The surface covered by this antibody Fv ran across a set of strands, a neighbouring helix and nearby loops, mixing acidic and basic side chains with small hydrophobic patches. It belonged to the large ribosomal subunit protein eL31 of Aeropyrum pernix. All structures and binding outcomes here were model predictions, and experiments might show otherwise.

Target sequence: MPSEGTWVYVVNLRRVYWGRRTRRAIRAVRMVREFVRRHTKADEVVIDNELNNYIWSRSREKPPARVKIIVSIREEEPEEGGERIRKAVVRLAGRKLRPGRYKG

Starting Fv: VH: QVQLQQSGPRLVRPSQTLSLTCAISGDSVSSDSAAWSWIRQSPSRGLEWLGRTYYRSDWYNDYAVSVKSRITVNPDTSRNQFTLQLNSVTPEDTALYYCARHDYDSFGYYFDYWGQGTLVTVSS VL: QSALTQPASVSGSPGQSITISCTGTSSDVGSWNYVSWYQQHPDKAPKVLLYEVSNRPSGVSSRFSGSKSGNTASLTISGLQAEDQADYHCSSYTYDSTWVFGGGTKLTVL

Computed backbone of the complex, before any changes:
């Protein structure tokens, strides 16, 4: 299991359409966050503004059916001592990036 | 290729609004794979990113905390340009102002094209 | 008041190697691999030298290289030449979806 690194994923968001219409975009962002937690074991997930804006771009009721994301994982030292945390930062991926593992 | 051509005032009095324009050729301001930024440079502060506008099915902005209460960056799709408005200027806003592009075609997320710069002086 | 810390100046003789540091925080340099370096000659706009820490755009000499460790990125210029005399700026993307720059480093070639 890699401790740090960068990955590109495609997340299927179609299941948000099974729930209430007025909360679909909120659920889509939650699905991305949960997807990232499952695949990276991150303790915290931060969603970049460009990705959030893309998910909300048409309306709260019409999020995109899938989204390509870049996930950067790092371990941080806490501000007041304590256990190191595994933080994932998630950005909208460019159209030409292929899914997979990347190193900086 | 992509070119960014700047215009706008050189002298502005304190408390007035600075207005700058950046014209784009070789790309569209509404490209959903690019973002359009204003960056300024002064001897005391170096380079300072101010904000951007970008289109992702709708128009959005991100602004630096230091200026967010005073700044607006707007696209003009009919003229293929974007503008900076900075309200209530002080002498601290004296700087060389650049417009710049970054895009998603590469993984890199850097400013690949810059305008020529516009020197702005704020003084009474 | 730059968010990223660079030395104000560095110098070297032709043929030498020099390194310029750029120190940020876990919220920028330490978190993202979107660290870039820009070269700026007098009266010119900055021009990208490196992106994503170490990648060179087409047309940039292989004498320019980059690395990152923790919260610090480094630009190394090998085989120093007179035309390398310029200002050098680092930048990083942040958690807040903004960009920050270093204060800049003036390189003097002796």
């Amino acid at each position: 299991m890699p401790s740090e690194g960068t990955w590109v994923y495609v997340v299927n968001l179609r299941r948000v359409y099974w729930g209430r219409r007025t909360r679909r975009a909120i659920r889509a962002v939650r699905m991305v966050r949960e997807f990232v937690r499952r695949h990276t074991k991150a303790d915290e997930v931060v969603i970049d503004n460009e990705l959030n804006n893309y998910i909300w771009s048409r309306s709260r009721e019409k999020p995109p059916a899938r989204v390509k994301i870049i996930v950067s994982i790092r371990e941080e030292e806490p501000e007041e001592g304590g256990e190191r945390i595994r933080k994932a930062v998630v950005r909208l991926a460019g159209r030409k990036l292929r899914p997979g593992r990347y190193k900086g | 290729q992509v070119q960014l051509q700047q215009s706008g005032p050189r002298l502005v009095r304190p408390s007035q609004t600075l207005s700058l324009t950046c014209a784009i050729s070789g790309d569209s301001v509404s490209s959903d794979s690019a973002a359009w930024s204003w960056i300024r440079q002064s001897p005391s502060r170096g380079l300072e990113w101010l904000g951007r506008t970008y289109y992702r099915s709708d128009w959005y902005n991100d602004y630096a905390v230091s200026v967010k209460s005073r700044i607006t960056v707007n696209p003009d799709t009919s003229r293929n340009q974007f503008t900076l408005q900075l309200n209530s200027v002080t002498p601290e806003d004296t700087a060389l102002y650049y417009c710049a592009r970054h895009d998603y075609d590469s993984f890199g997320y850097y400013f690949d094209y810059w305008g020529q710069g516009t020197l702005v002086t704020v003084s009474s | 008041q730059s968010a990223l810390t660079q030395p104000a100046s560095v110098s070297g003789s032709p043929g030498q190697s020099i390194t310029i540091s750029c120190t940020g925080t876990s919220s920028d340099v330490g978190s993202w691999n979107y660290v870039s370096w820009y070269q700026q000659h007098p009266d010119k706009a900055p021009k990208v030298l490196l992106y994503e820490v170490s990648n060179r755009p087409s047309g940039v000499s292989s004498r320019f290289s980059g690395s990152k460790s923790g919260n610090t990125a480094s630009l190394t210029i090998s085989g120093l030449q007179a035309e390398d005399q310029a200002d050098y700026h680092c930048s990083s993307y942040t958690y807040d979806s903004t960009w920050v720059f270093g204060g800049g480093t003036k390189l003097t070639v002796l």

Binder residues carry HC (heavy chain) or LC (light chain), and unlabelled residues are the target's. Numbering is sequential along each chain. At the start, HC R52, Y54, Y104 and Y109 surrounded target E50, while the light chain reached target D48, R74, V89 and R91. This design was the first lead.

In round 1, LC S27→D with LC Y95→V was predicted to be a neutral change for binding. The aspartate formed a salt bridge with target K87. The valine still touched V46 but lacked the tyrosine's reach to R74, E76, K87 and V89. Gain and loss may have cancelled, and neither substitution was kept.

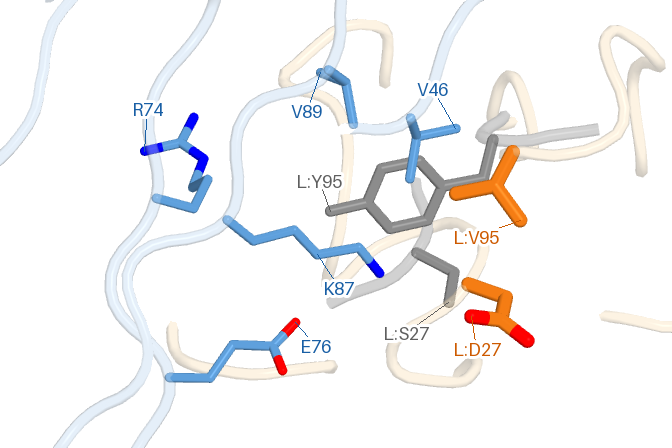
LC Y95→V and LC S27→D, old side chains in gray and new in orange, with target V46, R74, E76, K87 and V89 in blue. In every panel, a dashed line is a polar contact in that particular model; the text goes by what most predictions agree on, which may be fewer bonds.

Round 2 examined HC F107→M with LC S97→L. Predicted binding was diminished. The methionine stayed against target T6 and I70, exchanging L97 for Y102. The leucine met V46 but gave up the serine's hydrogen bonds to D48 and the N49 backbone. Losing either the hydroxyl or the aromatic ring could have been costly, and the pair was dropped.

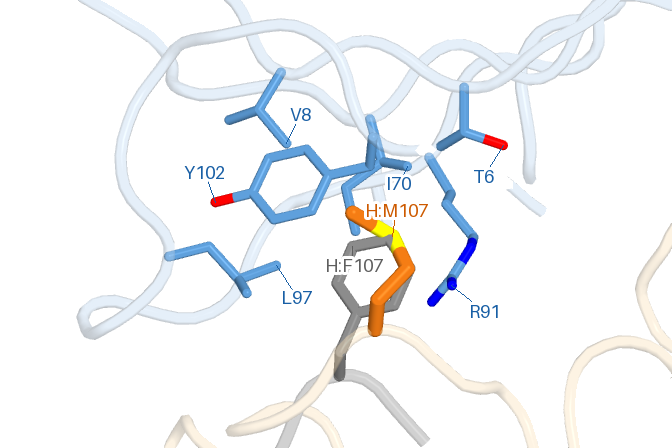
HC F107→M with target T6, V8, I70, R91, L97 and Y102.

In round 3, the model suggested that LC S31→G with LC N33→D left affinity where it was. The glycine surrendered the serine's hydrogen bond to target R74, while the aspartate replaced a contact at G104 with a salt bridge to that same arginine. This looked like an even trade, and the starting design remained the lead.

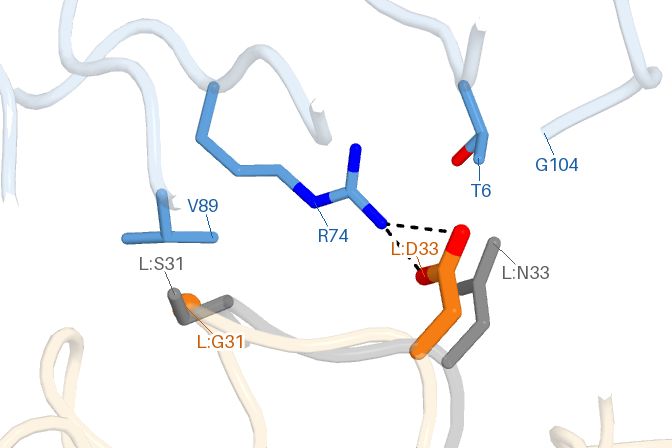
LC N33→D and LC S31→G with target T6, R74, V89 and G104.

The round 4 variant, HC S106→Y with LC S31→G, was predicted to bind slightly more tightly than the current lead, and replaced it. The tyrosine only grazed target R91, K96 and L97, and the glycine again lost the bond to R74. Elsewhere, HC R56 gained a salt bridge with E50. Contacts at the substituted positions did not explain the small gain.

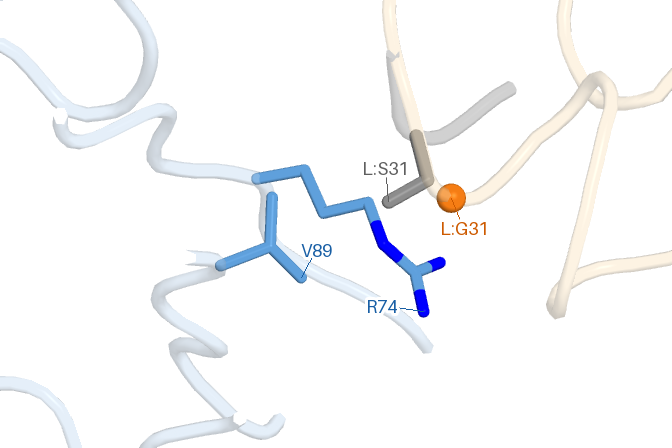
LC S31→G with target R74 and V89.

Round 5 combined the reversal HC Y106→S with LC N33→D, LC S36→T and LC E52→Y. Their computed effect was to improve binding, and all were carried forward. Where LC E52 had lacked a steady partner, the tyrosine hydrogen-bonded to target T6 and S72 and lay against T6 and K103. LC D33 paired with R74, HC S106 made only glancing contact, and LC T36 had no lasting contact.

This design differed from the neutral round 3 variant only at LC 36 and LC 52. The tyrosine, offering both a ring and a hydroxyl to the strands, was therefore the likeliest contributor, though it was not isolated.

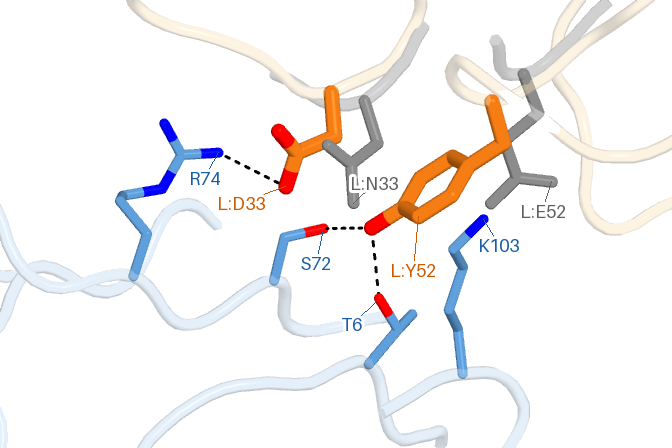
LC E52→Y and LC N33→D with target T6, S72, R74 and K103.

In round 6, HC D58→K, HC H102→Y and LC D96→S together roughly tied with the current lead on predicted binding, and were set aside. The new tyrosine gained a hydrogen bond to target E50 as HC Y109 lost its own, suggesting that one donor had displaced another. The LC D33 bridge to R74 also lapsed. The other substituted positions stayed peripheral.

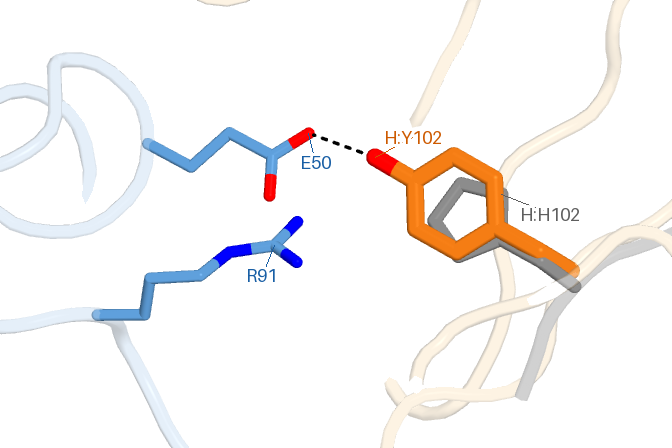
HC H102→Y with target E50 and R91.

Introduced in round 7, HC D58→K, HC H102→Q and LC D96→S were neutral for modelled binding. The lysine brushed target S57 as the aspartate had, the glutamine found no steady partner, and the serine lost a faint touch on N49. With the interface almost unchanged, the lead stood.

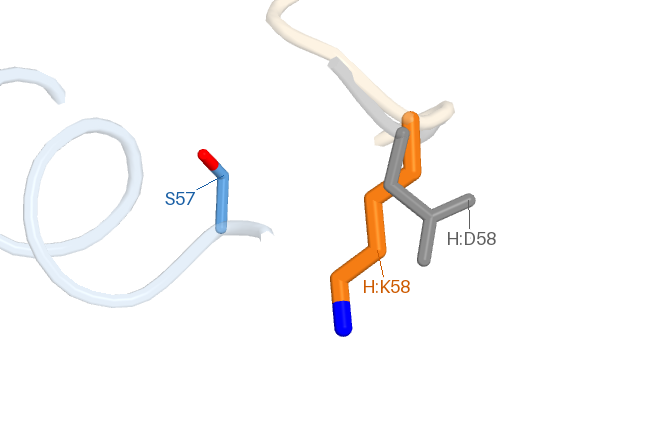
HC D58→K with target S57.

Round 8 examined LC T36→L with LC D96→S. Predicted binding was essentially unaffected, and neither was kept. LC 36 made no regular target contact in either form, and LC 96 only skimmed N49, which probably explained the tolerance.

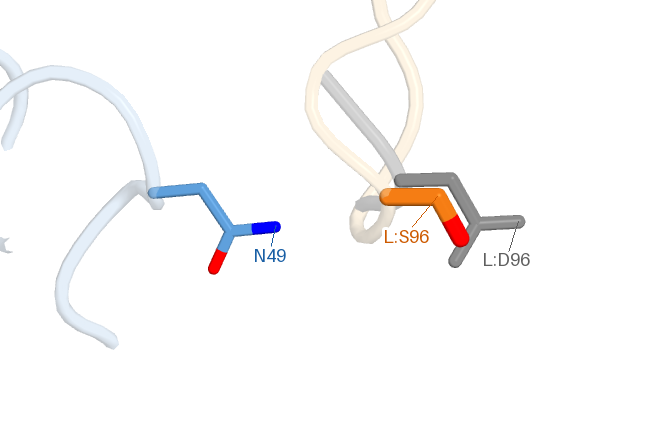
LC D96→S with target N49.

In round 9, the model suggested that HC D105→N, HC S106→P and LC Y52→E left affinity lower than before, so the lead stayed. The asparagine exchanged the aspartate's hydrogen bonds to the target R95 and K96 backbone for a bond from its own backbone to R91. The proline settled against I70, L97 and Y102, but HC Y104 lost its backbone bond with G94. The glutamate formed a salt bridge with K103 while abandoning T6 and S72. The result fitted a useful role for LC Y52, although disturbing the heavy-chain loop could also have been responsible.

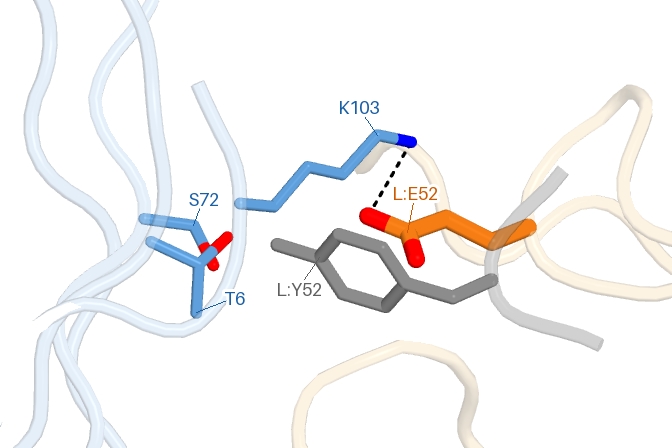
LC Y52→E with target T6, S72 and K103.

The round 10 variant carried HC R56→Y, HC D58→K, HC H102→Q, HC Y109→W and LC D96→S. It was expected to bind more tightly than the current lead and took its place. HC Y56 kept the arginine's contacts with target Y54 and L92, added R95, and hydrogen-bonded to the A93 backbone. HC W109 stayed against R91, without the former tyrosine's bond to E50. HC K58 now rested on target S57, while HC Q102 and LC S96 had no steady partners.

Because those last three substitutions had been neutral in round 7, the gain probably involved one or both new aromatics. Each lay against an arginine, whose flat, charged group generally suits a ring.

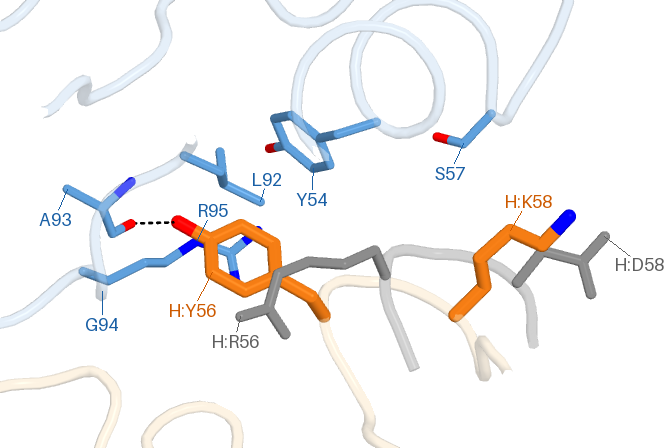
HC R56→Y and HC D58→K with target Y54, S57, L92, A93, G94 and R95.

Round 11 brought HC Q102→H, HC Y113→S and LC T94→A. Their computed effect was to reduce binding, and they were discarded. None of these positions steadily touched the target before or after, so direct contacts offered no explanation. Hydrogen bonds from LC Y95 to K87 and LC S97 to D48 disappeared, perhaps because support for the loops had changed.

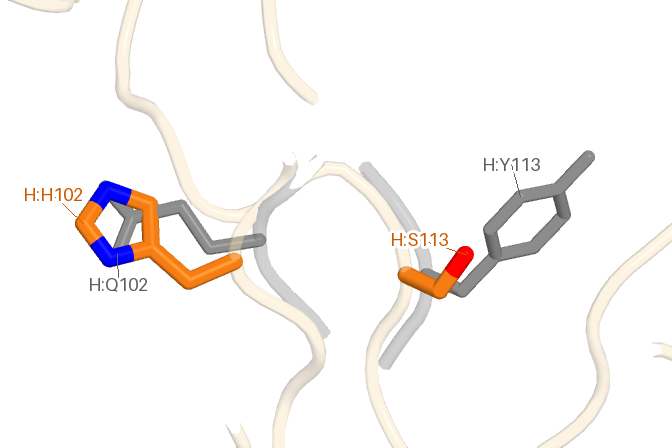
HC Q102→H and HC Y113→S, with no target residue near enough to be drawn.

In round 12, HC R101→K roughly tied with the current lead on predicted binding and was not adopted. The substitution preserved the charge, and neither side chain engaged the target. New contacts elsewhere, including HC F107 against I70, brought no evident benefit.

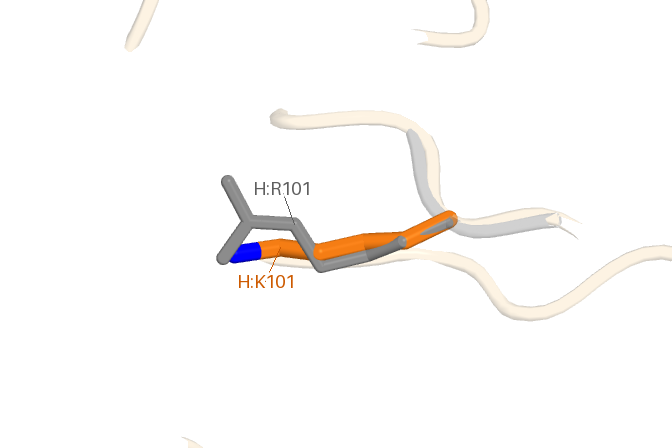
HC R101→K, with no target residue near enough to be drawn.

Introduced alone in round 13, LC W32→Y was a setback for predicted binding and was rejected. The tryptophan had spanned target D48, V89 and R91. The tyrosine kept V89 and hydrogen-bonded to D48 but lost R91, and the backbone bond from LC G30 to R74 also went. A new polar bond apparently could not make up for the broader ring.

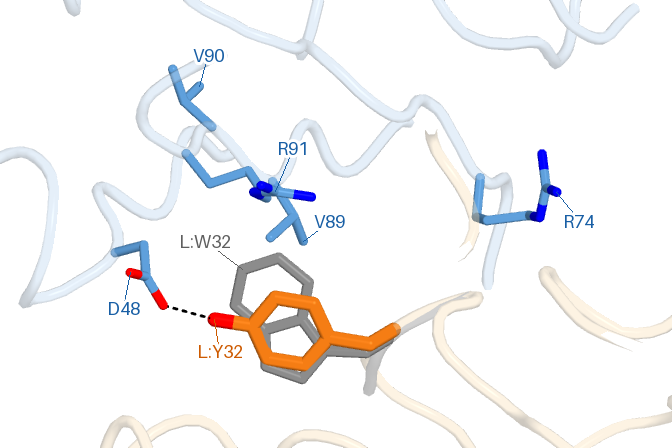
LC W32→Y with target D48, R74, V89, V90 and R91.

Round 14 examined LC W32→F. Predicted binding was greatly diminished, and the tryptophan stayed. The phenylalanine retained target V89 and bonded to R74 through its backbone, but engaged neither D48 nor R91. Lacking both tryptophan's breadth and tyrosine's hydroxyl plausibly made it the poorest fit of the three.

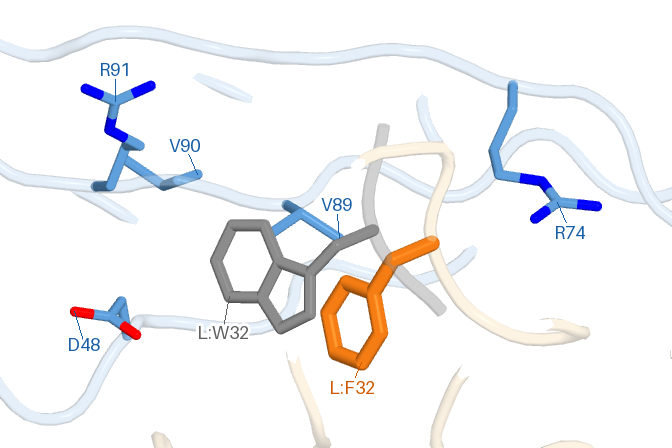
LC W32→F with target D48, R74, V89, V90 and R91.

The best design overall came from round 10 and was predicted to bind far better than the start, with moderate confidence in its modelled interface. It carried HC R56→Y, D58→K, H102→Q and Y109→W, together with LC S31→G, N33→D, S36→T, E52→Y and D96→S.

Final Fv: VH: QVQLQQSGPRLVRPSQTLSLTCAISGDSVSSDSAAWSWIRQSPSRGLEWLGRTYYYSKWYNDYAVSVKSRITVNPDTSRNQFTLQLNSVTPEDTALYYCARQDYDSFGWYFDYWGQGTLVTVSS VL: QSALTQPASVSGSPGQSITISCTGTSSDVGGWDYVTWYQQHPDKAPKVLLYYVSNRPSGVSSRFSGSKSGNTASLTISGLQAEDQADYHCSSYTYSSTWVFGGGTKLTVL

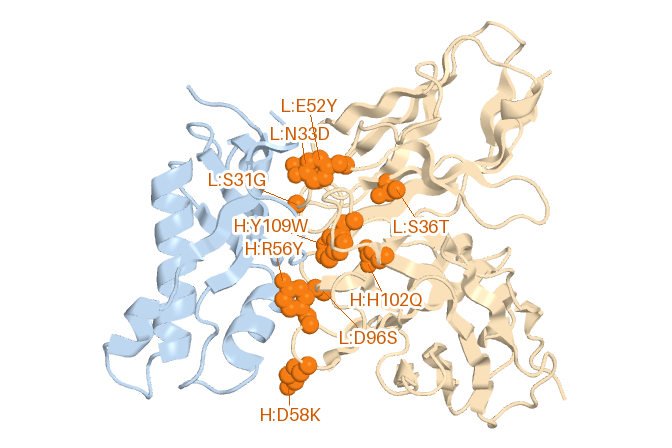
The final complex, target in pale blue and binder in pale orange, with side chains that differ from the start as orange spheres.

Taken together, the predictions favored broad aromatic side chains flanked by polar partners. The clearest case was tryptophan at LC 32, across target D48, V89 and R91. Grouped substitutions also supported tyrosine at LC 52 beside T6 and S72, and the combination of HC Y56 near L92 and R95 with HC W109 on R91. Around these, the favored design met target E50 with HC R52, HC Y54 and HC Y104, met D48 with the hydroxyls of LC Y93 and LC S97, and met R74 with LC D33, although a new salt bridge did not guarantee a gain.

The predictions argued most directly against a smaller ring at LC 32. With less certainty about individual causes, they also disfavored giving up the hydrogen bonds of LC Y52, LC S97 or HC D105, and treating loop residues as freely replaceable just because they did not touch the target.